# Mutating an antibody Fv against MazF

An arginine stood out in this site on the bacterial toxin MazF: it lay on a strand, directly after a phenylalanine and a leucine, putting a positive charge beside hydrophobic side chains.

Target sequence: MIFQEPGEVWFIELENSRGHEQSGTRPAVVLAKSYGMHTVVPFTTSENAANFPHTHMVEPDSQNGLLSLSFAMCFQVLSLDEDRFLRKAGVLSESDLNCIKELLRDLLDL

Starting Fv: VH: QITLKESGPTLVKPTQTLTLTCTFSGFLLNPVTQAMSWIRQPPGKALEWLASIKYTDAKKYNPSLKSRLTVTKDTSKNQVVLTMTNMDPVDTATYYCARVENMYFDYWGQGTLVTVSS VL: DIQMTQSPSSLSTSVGDRVTITCRASQDVDYLLAWYQQKPGKAPKLLIYDANFLYSGVASRFSGSGSGTDFTFTISSLQPEDVATYFCQQNKDRSWTFGQGTKLEIK

Predicted complex (target, then binder):
Amino acid sequence: MIFQEPGEVWFIELENSRGHEQSGTRPAVVLAKSYGMHTVVPFTTSENAANFPHTHMVEPDSQNGLLSLSFAMCFQVLSLDEDRFLRKAGVLSESDLNCIKELLRDLLDL
Amino acid sequence: QITLKESGPTLVKPTQTLTLTCTFSGFLLNPVTQAMSWIRQPPGKALEWLASIKYTDAKKYNPSLKSRLTVTKDTSKNQVVLTMTNMDPVDTATYYCARVENMYFDYWGQGTLVTVSS
Amino acid sequence: DIQMTQSPSSLSTSVGDRVTITCRASQDVDYLLAWYQQKPGKAPKLLIYDANFLYSGVASRFSGSGSGTDFTFTISSLQPEDVATYFCQQNKDRSWTFGQGTKLEIK
């Protein structure tokens, strides 16, 4: 079947949030896959996201498929089942993907 | 050519269970980006999404109606079945089968009017 | 549930006129909004997705704009075949709610 690949941006469905967790439909970048599960970082369009550590601003373009200025919230990295993926939006540039990976290394002390 | 066709009873009595079948053709259901859905429209009122089902058997239901709805599929027959329990006259509506493609309803059946009355 | 409110509920105008229909969401839906056309006795057809993108095969006189809670659907020059009911739909949350519709007629 179709597998989401690392670096791809997909619209995903998140469950109802608790506290600061994100909910609803939003884009996310795929970082890794294993056994029908995918590790992703979700995006938000909220400008308040720029005030949090471990966020990366991504300009929308035709390659990544984002439709407005978006912030990758690396502190909300999560694993999702394939059933939560809705639509492929595009692929992040290597530069943006590398920035996100560096923020994750910092967050996770790797 | 993509086609969707609803079938089932047009008249149901209050308290009975409605079963509707959607038969589709002209495409193979993509397990990630596509789902089959049921949507209804009471006369003169807004459309209301009821339920969706993916090839993987993942299901979603309108939260306000979840306790009354079951959606199932038979992929060998290209069919999706809606079951709605405890029908009431307010459930009188045209019932549509529709395909979700990339989060939106891109193909719809012609619809079938279901009247709930004694 | 996110409620979708359309304005006006009906509209009568002349061929060639610019038509504007609005849709307001009770909560922020970002750009996750679609517009559908439903001609009398027919099934709905998707016209606009993601607030402002034309679905394949849709005439360029149709357009959409907006984000967040306020959205606009426009027909730049009304044609006779555009007589229909138009409605919006959000897919930000799980309720996938539709607007009540705007009936468009020719004077």
């Amino acid at each position: 079947m179709i597998f989401q690949e690392p670096g791809e941006v997909w619209f995903i469905e998140l469950e109802n949030s608790r506290g600061h967790e994100q909910s609803g439909t939003r884009p996310a970048v795929v970082l890794a896959k294993s056994y029908g599960m995918h590790t992703v970082v979700p995006f938000t369009t909220s400008e308040n996201a720029a005030n949090f550590p471990h966020t990366h601003m991504v300009e929308p373009d035709s390659q990544n498929g984002l439709l407005s200025l978006s912030f990758a919230m690396c502190f909300q990295v999560l694993s999702l089942d394939e059933d939560r993926f809705l639509r492929k939006a595009g692929v992040l540039s290597e530069s943006d993907l590398n920035c996100i990976k560096e923020l994750l290394r910092d967050l996770l002390d790797l | 050519q993509i086609t969707l066709k609803e079938s089932g009873p047009t008249l149901v009595k209050p308290t009975q269970t409605l079963t509707l079948t959607c038969t589709f053709s002209g495409f193979l259901l993509n397990p990630v980006t596509q789902a089959m859905s049921w949507i209804r429209q009471p006369p003169g009122k807004a459309l209301e999404w009821l339920a969706s089902i993916k090839y993987t058997d993942a299901k979603k239901y309108n939260p306000s109606l979840k306790s009354r709805l079951t959606v199932t599929k038979d992929t060998s027959k290209n069919q999706v079945v809606l079951t709605m329990t405890n029908m009431d006259p307010v459930d009188t509506a045209t019932y549509y089968c529709a395909r979700v493609e990339n989060m939106y309803f891109d193909y719809w059946g012609q619809g079938t009017l279901v009247t709930v009355s004694s | 549930d996110i409620q979708m409110t359309q304005s006006p509920s009906s509209l009568s105008t002349s061929v060639g006129d610019r038509v504007t229909i609005t849709c307001r969401a009770s909560q922020d839906v970002d750009y996750l909004l679609a517009w559908y056309q439903q001609k009398p006795g027919k099934a709905p057809k998707l016209l606009i997705y993601d607030a402002n993108f034309l679905y394949s095969g849709v005439a360029s006189r149709f357009s959409g704009s907006g984000s967040g809670t306020d959205f606009t659907f426009t027909i730049s020059s009304l044609q006779p075949e555009d007589v229909a009911t138009y409605f919006c739909q959000q897919n930000k949350d799980r309720s996938w709610t539709f607007g009540q519709g705007t009936k468009l007629e020719i004077k």

Binder residues carry HC (heavy chain) or LC (light chain), unprefixed residues belong to MazF, and numbering is sequential along each chain. All structures and outcomes here were computed, so they are plausible predictions that no measurement has confirmed.

At the start, that arginine, Arg87, formed a salt bridge with LC Asp50 and lay against HC Asn102 and HC Met103. Each mutant was compared with the incumbent, the best design up to that point.

## LC p.Tyr31Met

My read on LC p.Tyr31Met was a gain in predicted affinity. The CDR-L1 tyrosine had touched Phe11 and Leu67, whereas methionine kept only Leu67. A flexible side chain may have fitted that loop better, though the contacts alone did not explain the gain. This mutant became the incumbent.

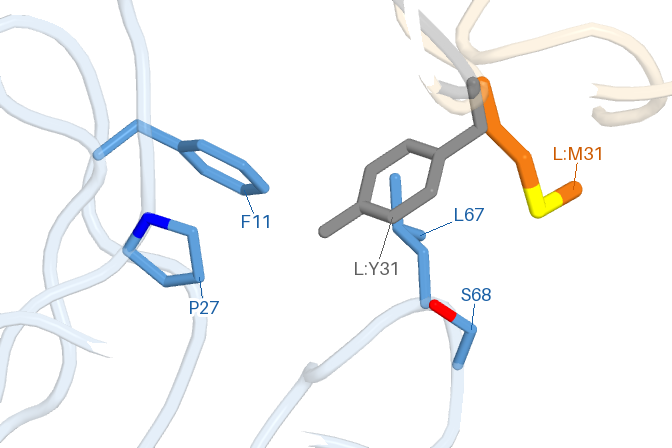
LC p.Tyr31Met, with the old side chain in gray, the new in orange, and target Phe11, Pro27, Leu67 and Ser68 in blue. Only one of the repeated predictions is pictured each time, with dashes for its possible hydrogen bonds; a bond that most other predictions lack is treated as absent in the text.

## LC p.Asn91Tyr

LC p.Asn91Tyr was evaluated, and the resulting Fv was modelled as a looser binder than the incumbent. This CDR-L3 position hydrogen-bonded to Thr25 through its backbone both before and after. Perhaps the ring was hard to accommodate within the loop. The mutation was dropped.

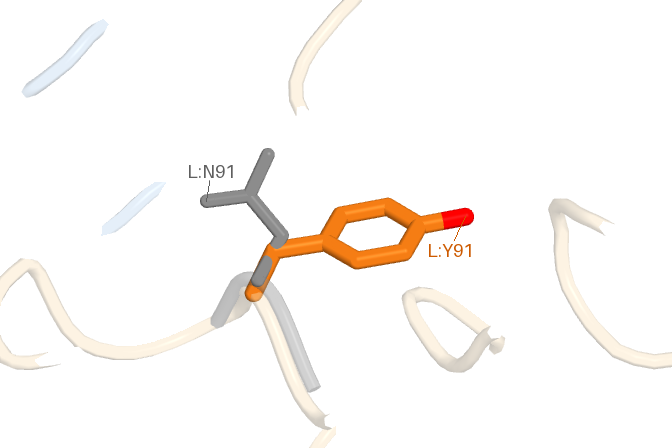
LC p.Asn91Tyr, with no target residue near enough to be drawn.

## HC p.Val32Leu, LC p.Leu32Tyr and LC p.Arg94Tyr

With HC p.Val32Leu, LC p.Leu32Tyr and LC p.Arg94Tyr, predicted binding went down sharply. In CDR-H1, HC Leu32 traded Trp10 and Phe85 for Met1 and Ile2. LC Tyr32 retained Phe11 and Thr25, while LC Tyr94 only grazed Glu13, against which arginine had rested. Leaving the aromatic patch was a plausible cost, but no single mutation could be blamed. The incumbent stood.

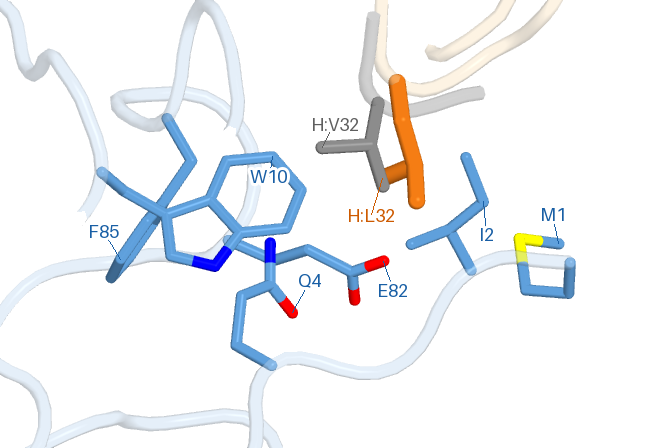
HC p.Val32Leu among target Met1, Ile2, Trp10 and Phe85.

## HC p.Pro31Glu

For HC p.Pro31Glu, my read was a large gain in computed affinity. The CDR-H1 proline had simply leaned on Met1. Glutamate lay against Met1 and Ile2 and hydrogen-bonded to their backbone, while HC Tyr55 gained a hydrogen bond to Glu82. Either the new bonds or release from proline's backbone constraint could have helped. The mutation was carried forward.

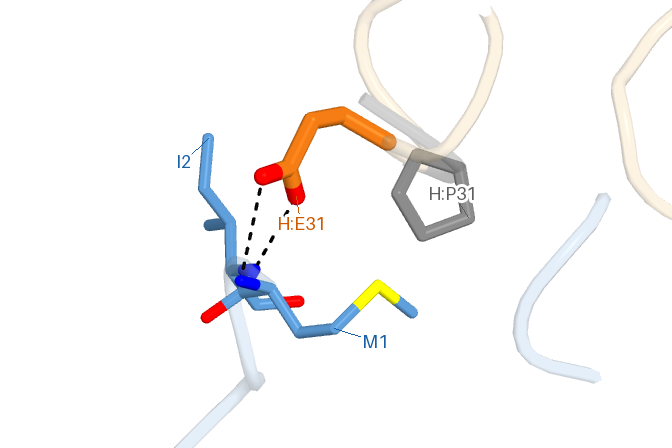
HC p.Pro31Glu beside target Met1 and Ile2.

## LC p.Asn91Gln

When LC p.Asn91Gln was evaluated, the mutant was predicted to bind about as tightly as the incumbent. The backbone hydrogen bond to Thr25 persisted, and a slightly longer amide apparently fitted where tyrosine had been costly. The incumbent kept asparagine.

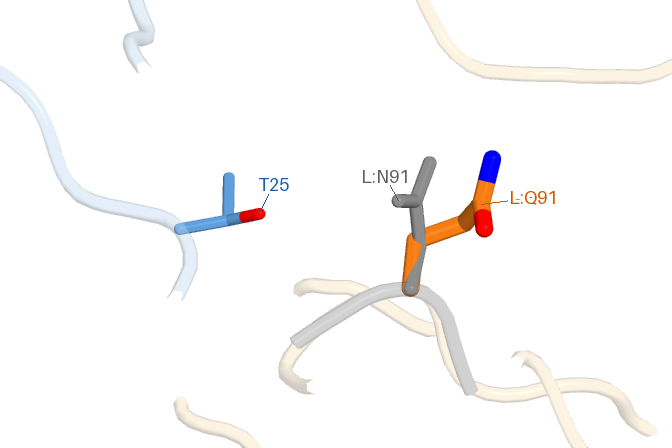
LC p.Asn91Gln near target Thr25.

## LC p.Arg94Gln

With LC p.Arg94Gln, modelled binding stayed put. In the incumbent, this CDR-L3 arginine formed salt bridges with Glu13 and Glu15; glutamine instead hydrogen-bonded to the Leu14 backbone. The new bond may have compensated, or the bridges may have been worth little, since pairing charges means stripping water from them. Arginine remained.

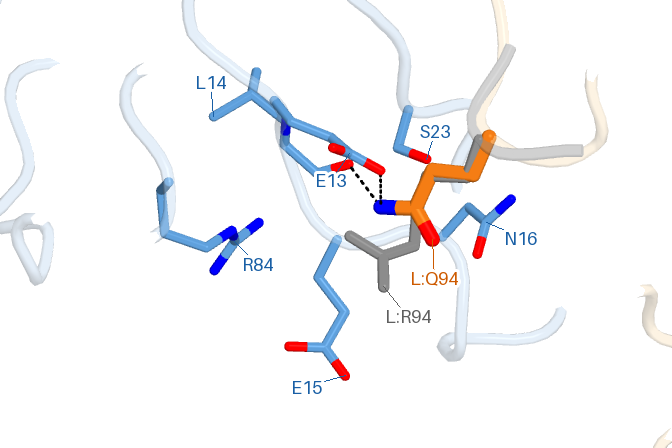
LC p.Arg94Gln with target Glu13, Leu14, Glu15 and Arg84.

## LC p.Arg94Val

I read LC p.Arg94Val as making no real difference to predicted affinity. Valine touched Glu13 but could form neither the salt bridges nor glutamine's hydrogen bond. That favored the inference that the bridges added little net benefit. The incumbent was unchanged.

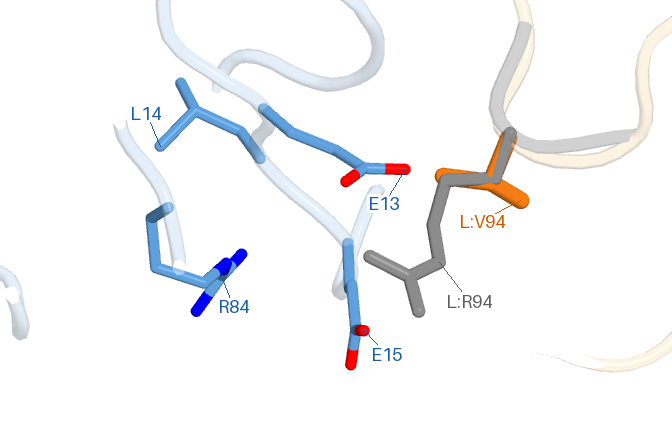
LC p.Arg94Val alongside target Glu13, Leu14, Glu15 and Arg84.

## HC p.Met103Tyr

The mutation under evaluation was HC p.Met103Tyr, and it gave a far looser predicted binder. The CDR-H3 methionine had nestled against Phe11, Leu86 and Arg87. Tyrosine kept Leu86 but gave up the others, contacting and hydrogen-bonding to Thr25. LC Arg94 also lost its Glu13 salt bridge and its packing against Glu15. A rigid, polar-tipped ring seemed ill suited to this largely nonpolar surface, and methionine stayed.

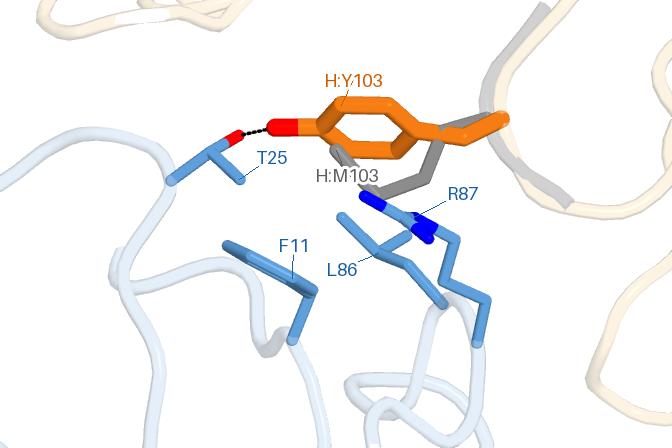
HC p.Met103Tyr among target Phe11, Thr25, Leu86 and Arg87.

## HC p.Tyr55Lys, HC p.Lys60Leu and LC p.Arg94Ser

Under HC p.Tyr55Lys, HC p.Lys60Leu and LC p.Arg94Ser, computed binding fell steeply. In CDR-H2, HC Lys55 lost tyrosine's bond to Glu82 and scarcely reached Met1. HC Leu60 and LC Ser94 merely brushed Glu13, their predecessors' salt bridges gone.

The Fv also shifted on the target: HC Gln34 met Leu86 and HC Lys54 paired with Glu13, but HC Glu31 lost its bonds to Met1 and Ile2. Earlier tolerance at LC position 94 cast suspicion on the HC mutations or the combination, without isolating a cause. None was kept.

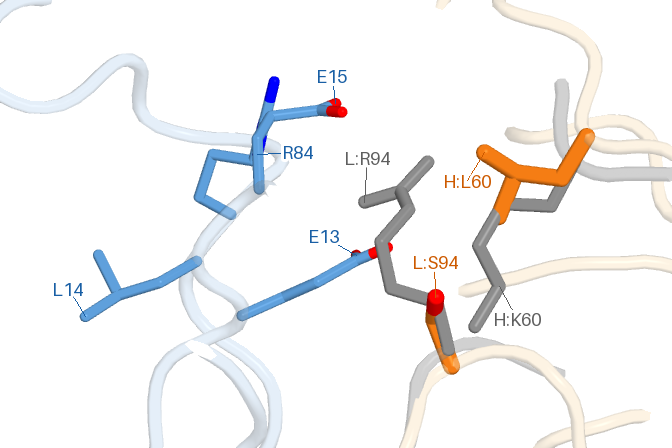
LC p.Arg94Ser and HC p.Lys60Leu with target Glu13, Leu14, Glu15 and Arg84.

## HC p.Val32Ile

My read on HC p.Val32Ile was essentially unchanged modelled affinity. Isoleucine preserved valine's contact with Trp10, unlike the earlier leucine, and also reached Glu82 and Asp83. Extra hydrocarbon against acidic residues presumably offered little. The incumbent retained valine.

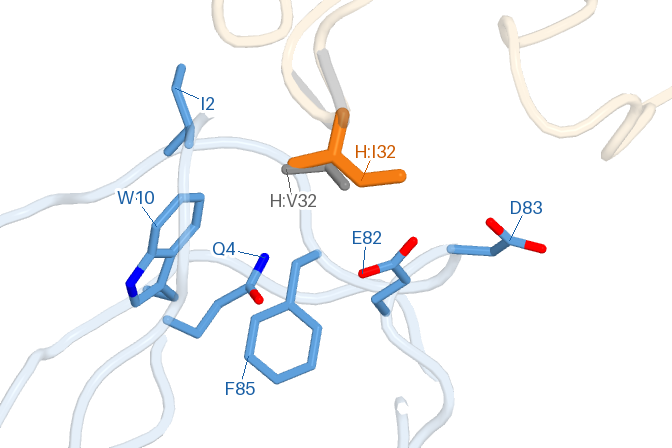
HC p.Val32Ile near target Trp10, Glu82, Asp83 and Phe85.

## LC p.Met31Leu

Evaluating LC p.Met31Leu gave a binder expected to be about as tight as the incumbent. Leucine took over methionine's contact with Leu67, although neighboring LC Leu32 lost Phe11. Either nonaromatic hydrophobic side chain seemed adequate here, and methionine remained.

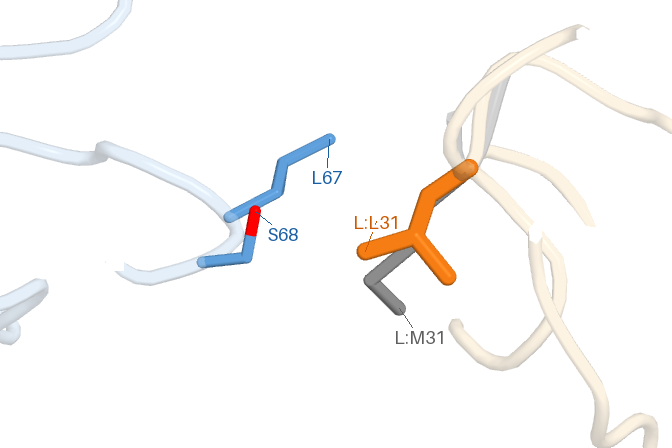
LC p.Met31Leu beside target Leu67 and Ser68.

## LC p.Tyr49Met

With LC p.Tyr49Met, predicted binding held level. This framework tyrosine had only skimmed Arg87, and methionine made no lasting target contact. LC Phe53 also came away from Leu67, suggesting that both contacts were peripheral. The mutation was not adopted.

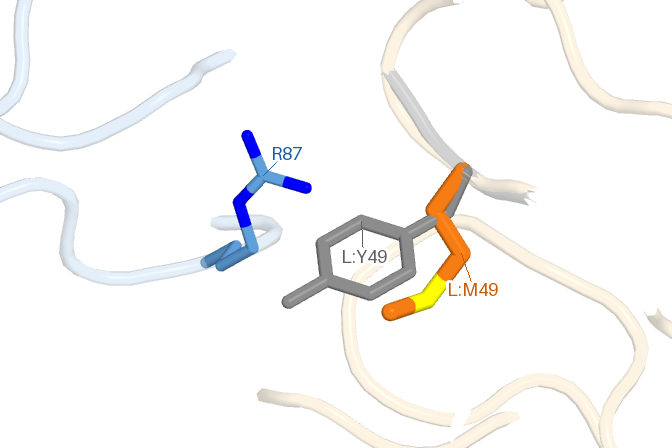
LC p.Tyr49Met near target Arg87.

## LC p.Phe53Thr, LC p.Asn91Val and LC p.Ser95Pro

I read LC p.Phe53Thr, LC p.Asn91Val and LC p.Ser95Pro together as a gain in predicted affinity. In CDR-L2, LC Thr53 gave up Leu67. LC Val91 kept the backbone bond to Thr25, and LC position 95 had no persistent target contact before or after. Elsewhere, HC Lys60 left Glu13 and LC Arg94 stopped packing against Glu15.

These contacts did not explain the improvement. Valine and proline restrict backbone motion and might have steadied CDR-L3, but no mutation was isolated. All three entered the new incumbent.

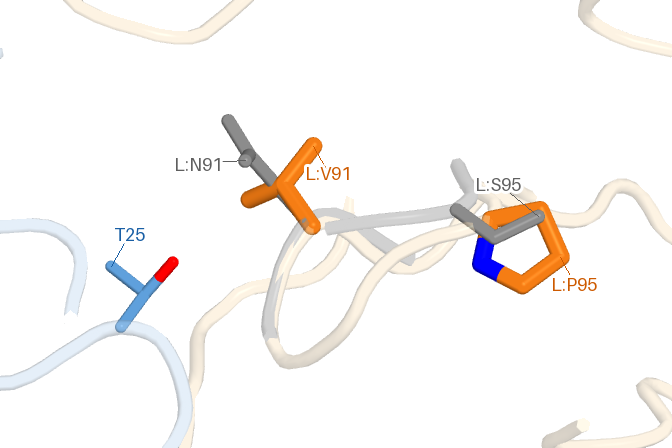
LC p.Asn91Val and LC p.Ser95Pro with target Thr25.

## HC p.Val32Tyr, LC p.Leu32Ser and LC p.Tyr49Phe

HC p.Val32Tyr, LC p.Leu32Ser and LC p.Tyr49Phe were evaluated together, yielding a looser modelled binder. HC Tyr32 left Trp10 and Phe85 to hydrogen-bond with Glu82, while HC Tyr55 lost its own Glu82 bond and HC Lys54 lost its bond to the Phe85 backbone. LC Ser32 surrendered Phe11 and hardly reached Thr25, which HC Met103 now touched. LC position 49 stayed marginal to Arg87. Reduced hydrophobic packing on both chains was a plausible cause, and the set was discarded.

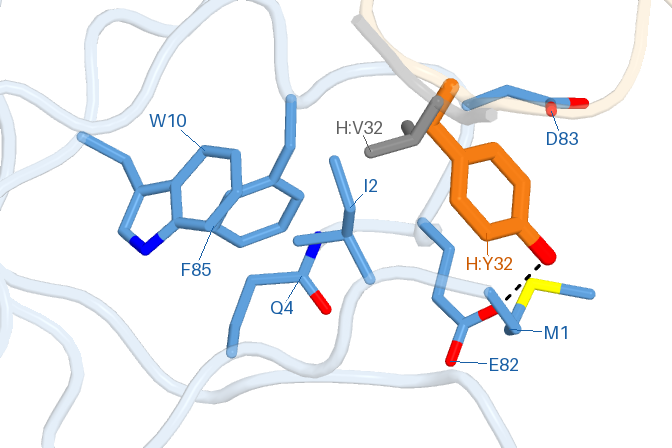
HC p.Val32Tyr among target Trp10, Glu82, Asp83 and Phe85.

## HC p.Lys54Arg

After HC p.Lys54Arg, computed binding stayed about where it was. The CDR-H2 lysine had hydrogen-bonded to the backbone of Asp83 and Phe85; arginine held only Phe85. HC Val32 picked up Ile2, while HC Thr33 lost Trp10 and HC Thr56 lost Asp83. Either cationic donor appeared serviceable, and lysine was retained.

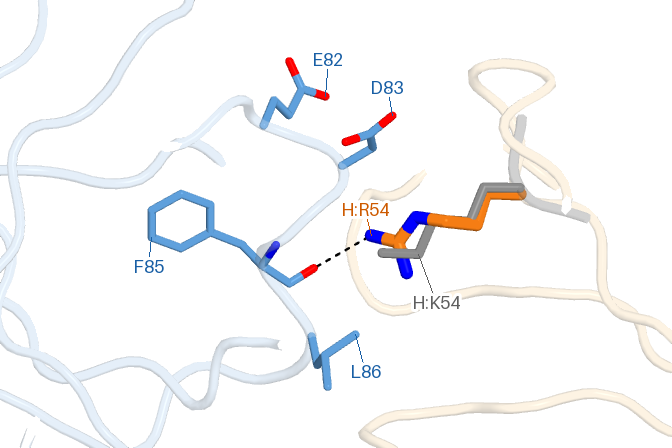
HC p.Lys54Arg beside target Glu82, Asp83, Phe85 and Leu86.

## HC p.Glu31Ser

My read on HC p.Glu31Ser was no real change in expected affinity. Yet serine had no stable target contact, forfeiting glutamate's packing and hydrogen bonds with Met1 and Ile2. The earlier large gain at this position may therefore have owed more to removing proline than to adding glutamate. The incumbent held.

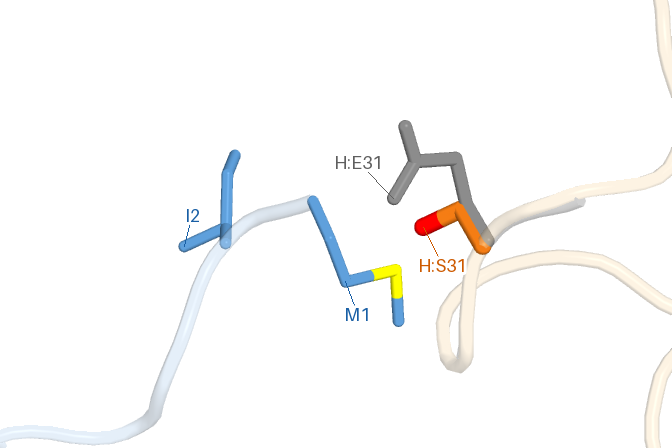
HC p.Glu31Ser with target Met1 and Ile2.

## HC p.Glu31Ser, HC p.Met103Leu and LC p.Asp93Leu

Evaluated jointly, HC p.Glu31Ser, HC p.Met103Leu and LC p.Asp93Leu gave a binder predicted to be about as tight as the incumbent. HC Ser31 only grazed Ile2, and LC Leu93, like the aspartate before it, made glancing contacts around Ser23 and Gly24. HC Leu103 preserved methionine's packing against Phe11, Leu86 and Arg87, which probably explained why it was tolerated where tyrosine was not. The set was not carried forward.

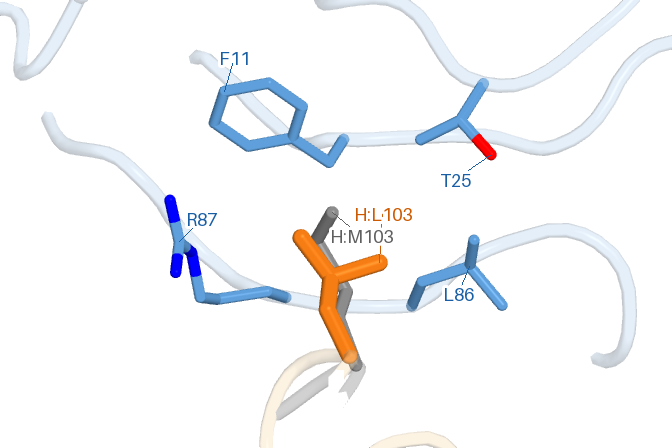
HC p.Met103Leu among target Phe11, Thr25, Leu86 and Arg87.

## The resulting design

The best design combined HC p.Pro31Glu with LC p.Tyr31Met, LC p.Phe53Thr, LC p.Asn91Val and LC p.Ser95Pro. Its predicted binding was far better than that of the starting Fv, and its interface was modelled with confidence.

Final Fv: VH: QITLKESGPTLVKPTQTLTLTCTFSGFLLNEVTQAMSWIRQPPGKALEWLASIKYTDAKKYNPSLKSRLTVTKDTSKNQVVLTMTNMDPVDTATYYCARVENMYFDYWGQGTLVTVSS VL: DIQMTQSPSSLSTSVGDRVTITCRASQDVDMLLAWYQQKPGKAPKLLIYDANTLYSGVASRFSGSGSGTDFTFTISSLQPEDVATYFCQQVKDRPWTFGQGTKLEIK

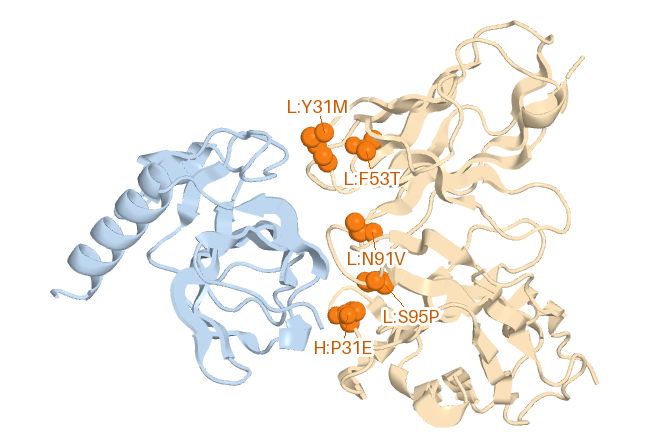
The whole final complex, with MazF in pale blue, the Fv in pale orange, and side chains differing from the start as orange spheres.

## What MazF wanted from a binder

The predictions favored moderately sized hydrophobic side chains over the target's strands and nearby loops. That meant methionine, or probably leucine, at HC position 103 against Phe11, Leu86 and Arg87; valine or isoleucine at HC position 32 against Trp10; and methionine or leucine at LC position 31 against Leu67. LC Leu32 covered Phe11 and Thr25, though it was never mutated alone.

Polar contacts completed the favored interface. Lysine or arginine at HC position 54 bonded to the Phe85 backbone, and LC Val91 and LC Lys92 held Thr25 through their main chain. HC Tyr55 met Glu82 and LC Asp50 paired with Arg87, but their individual worth was untested. The charges at HC position 31 and LC position 94 appeared dispensable.

The predictions disfavored proline at HC position 31 and tyrosine at HC position 103 or LC positions 31 and 91. Less certainly, they argued against pulling HC position 32 away from Trp10 or removing several polar contacts at once. On the whole, they favored preserving close hydrophobic fit over trading it for a new hydrogen bond.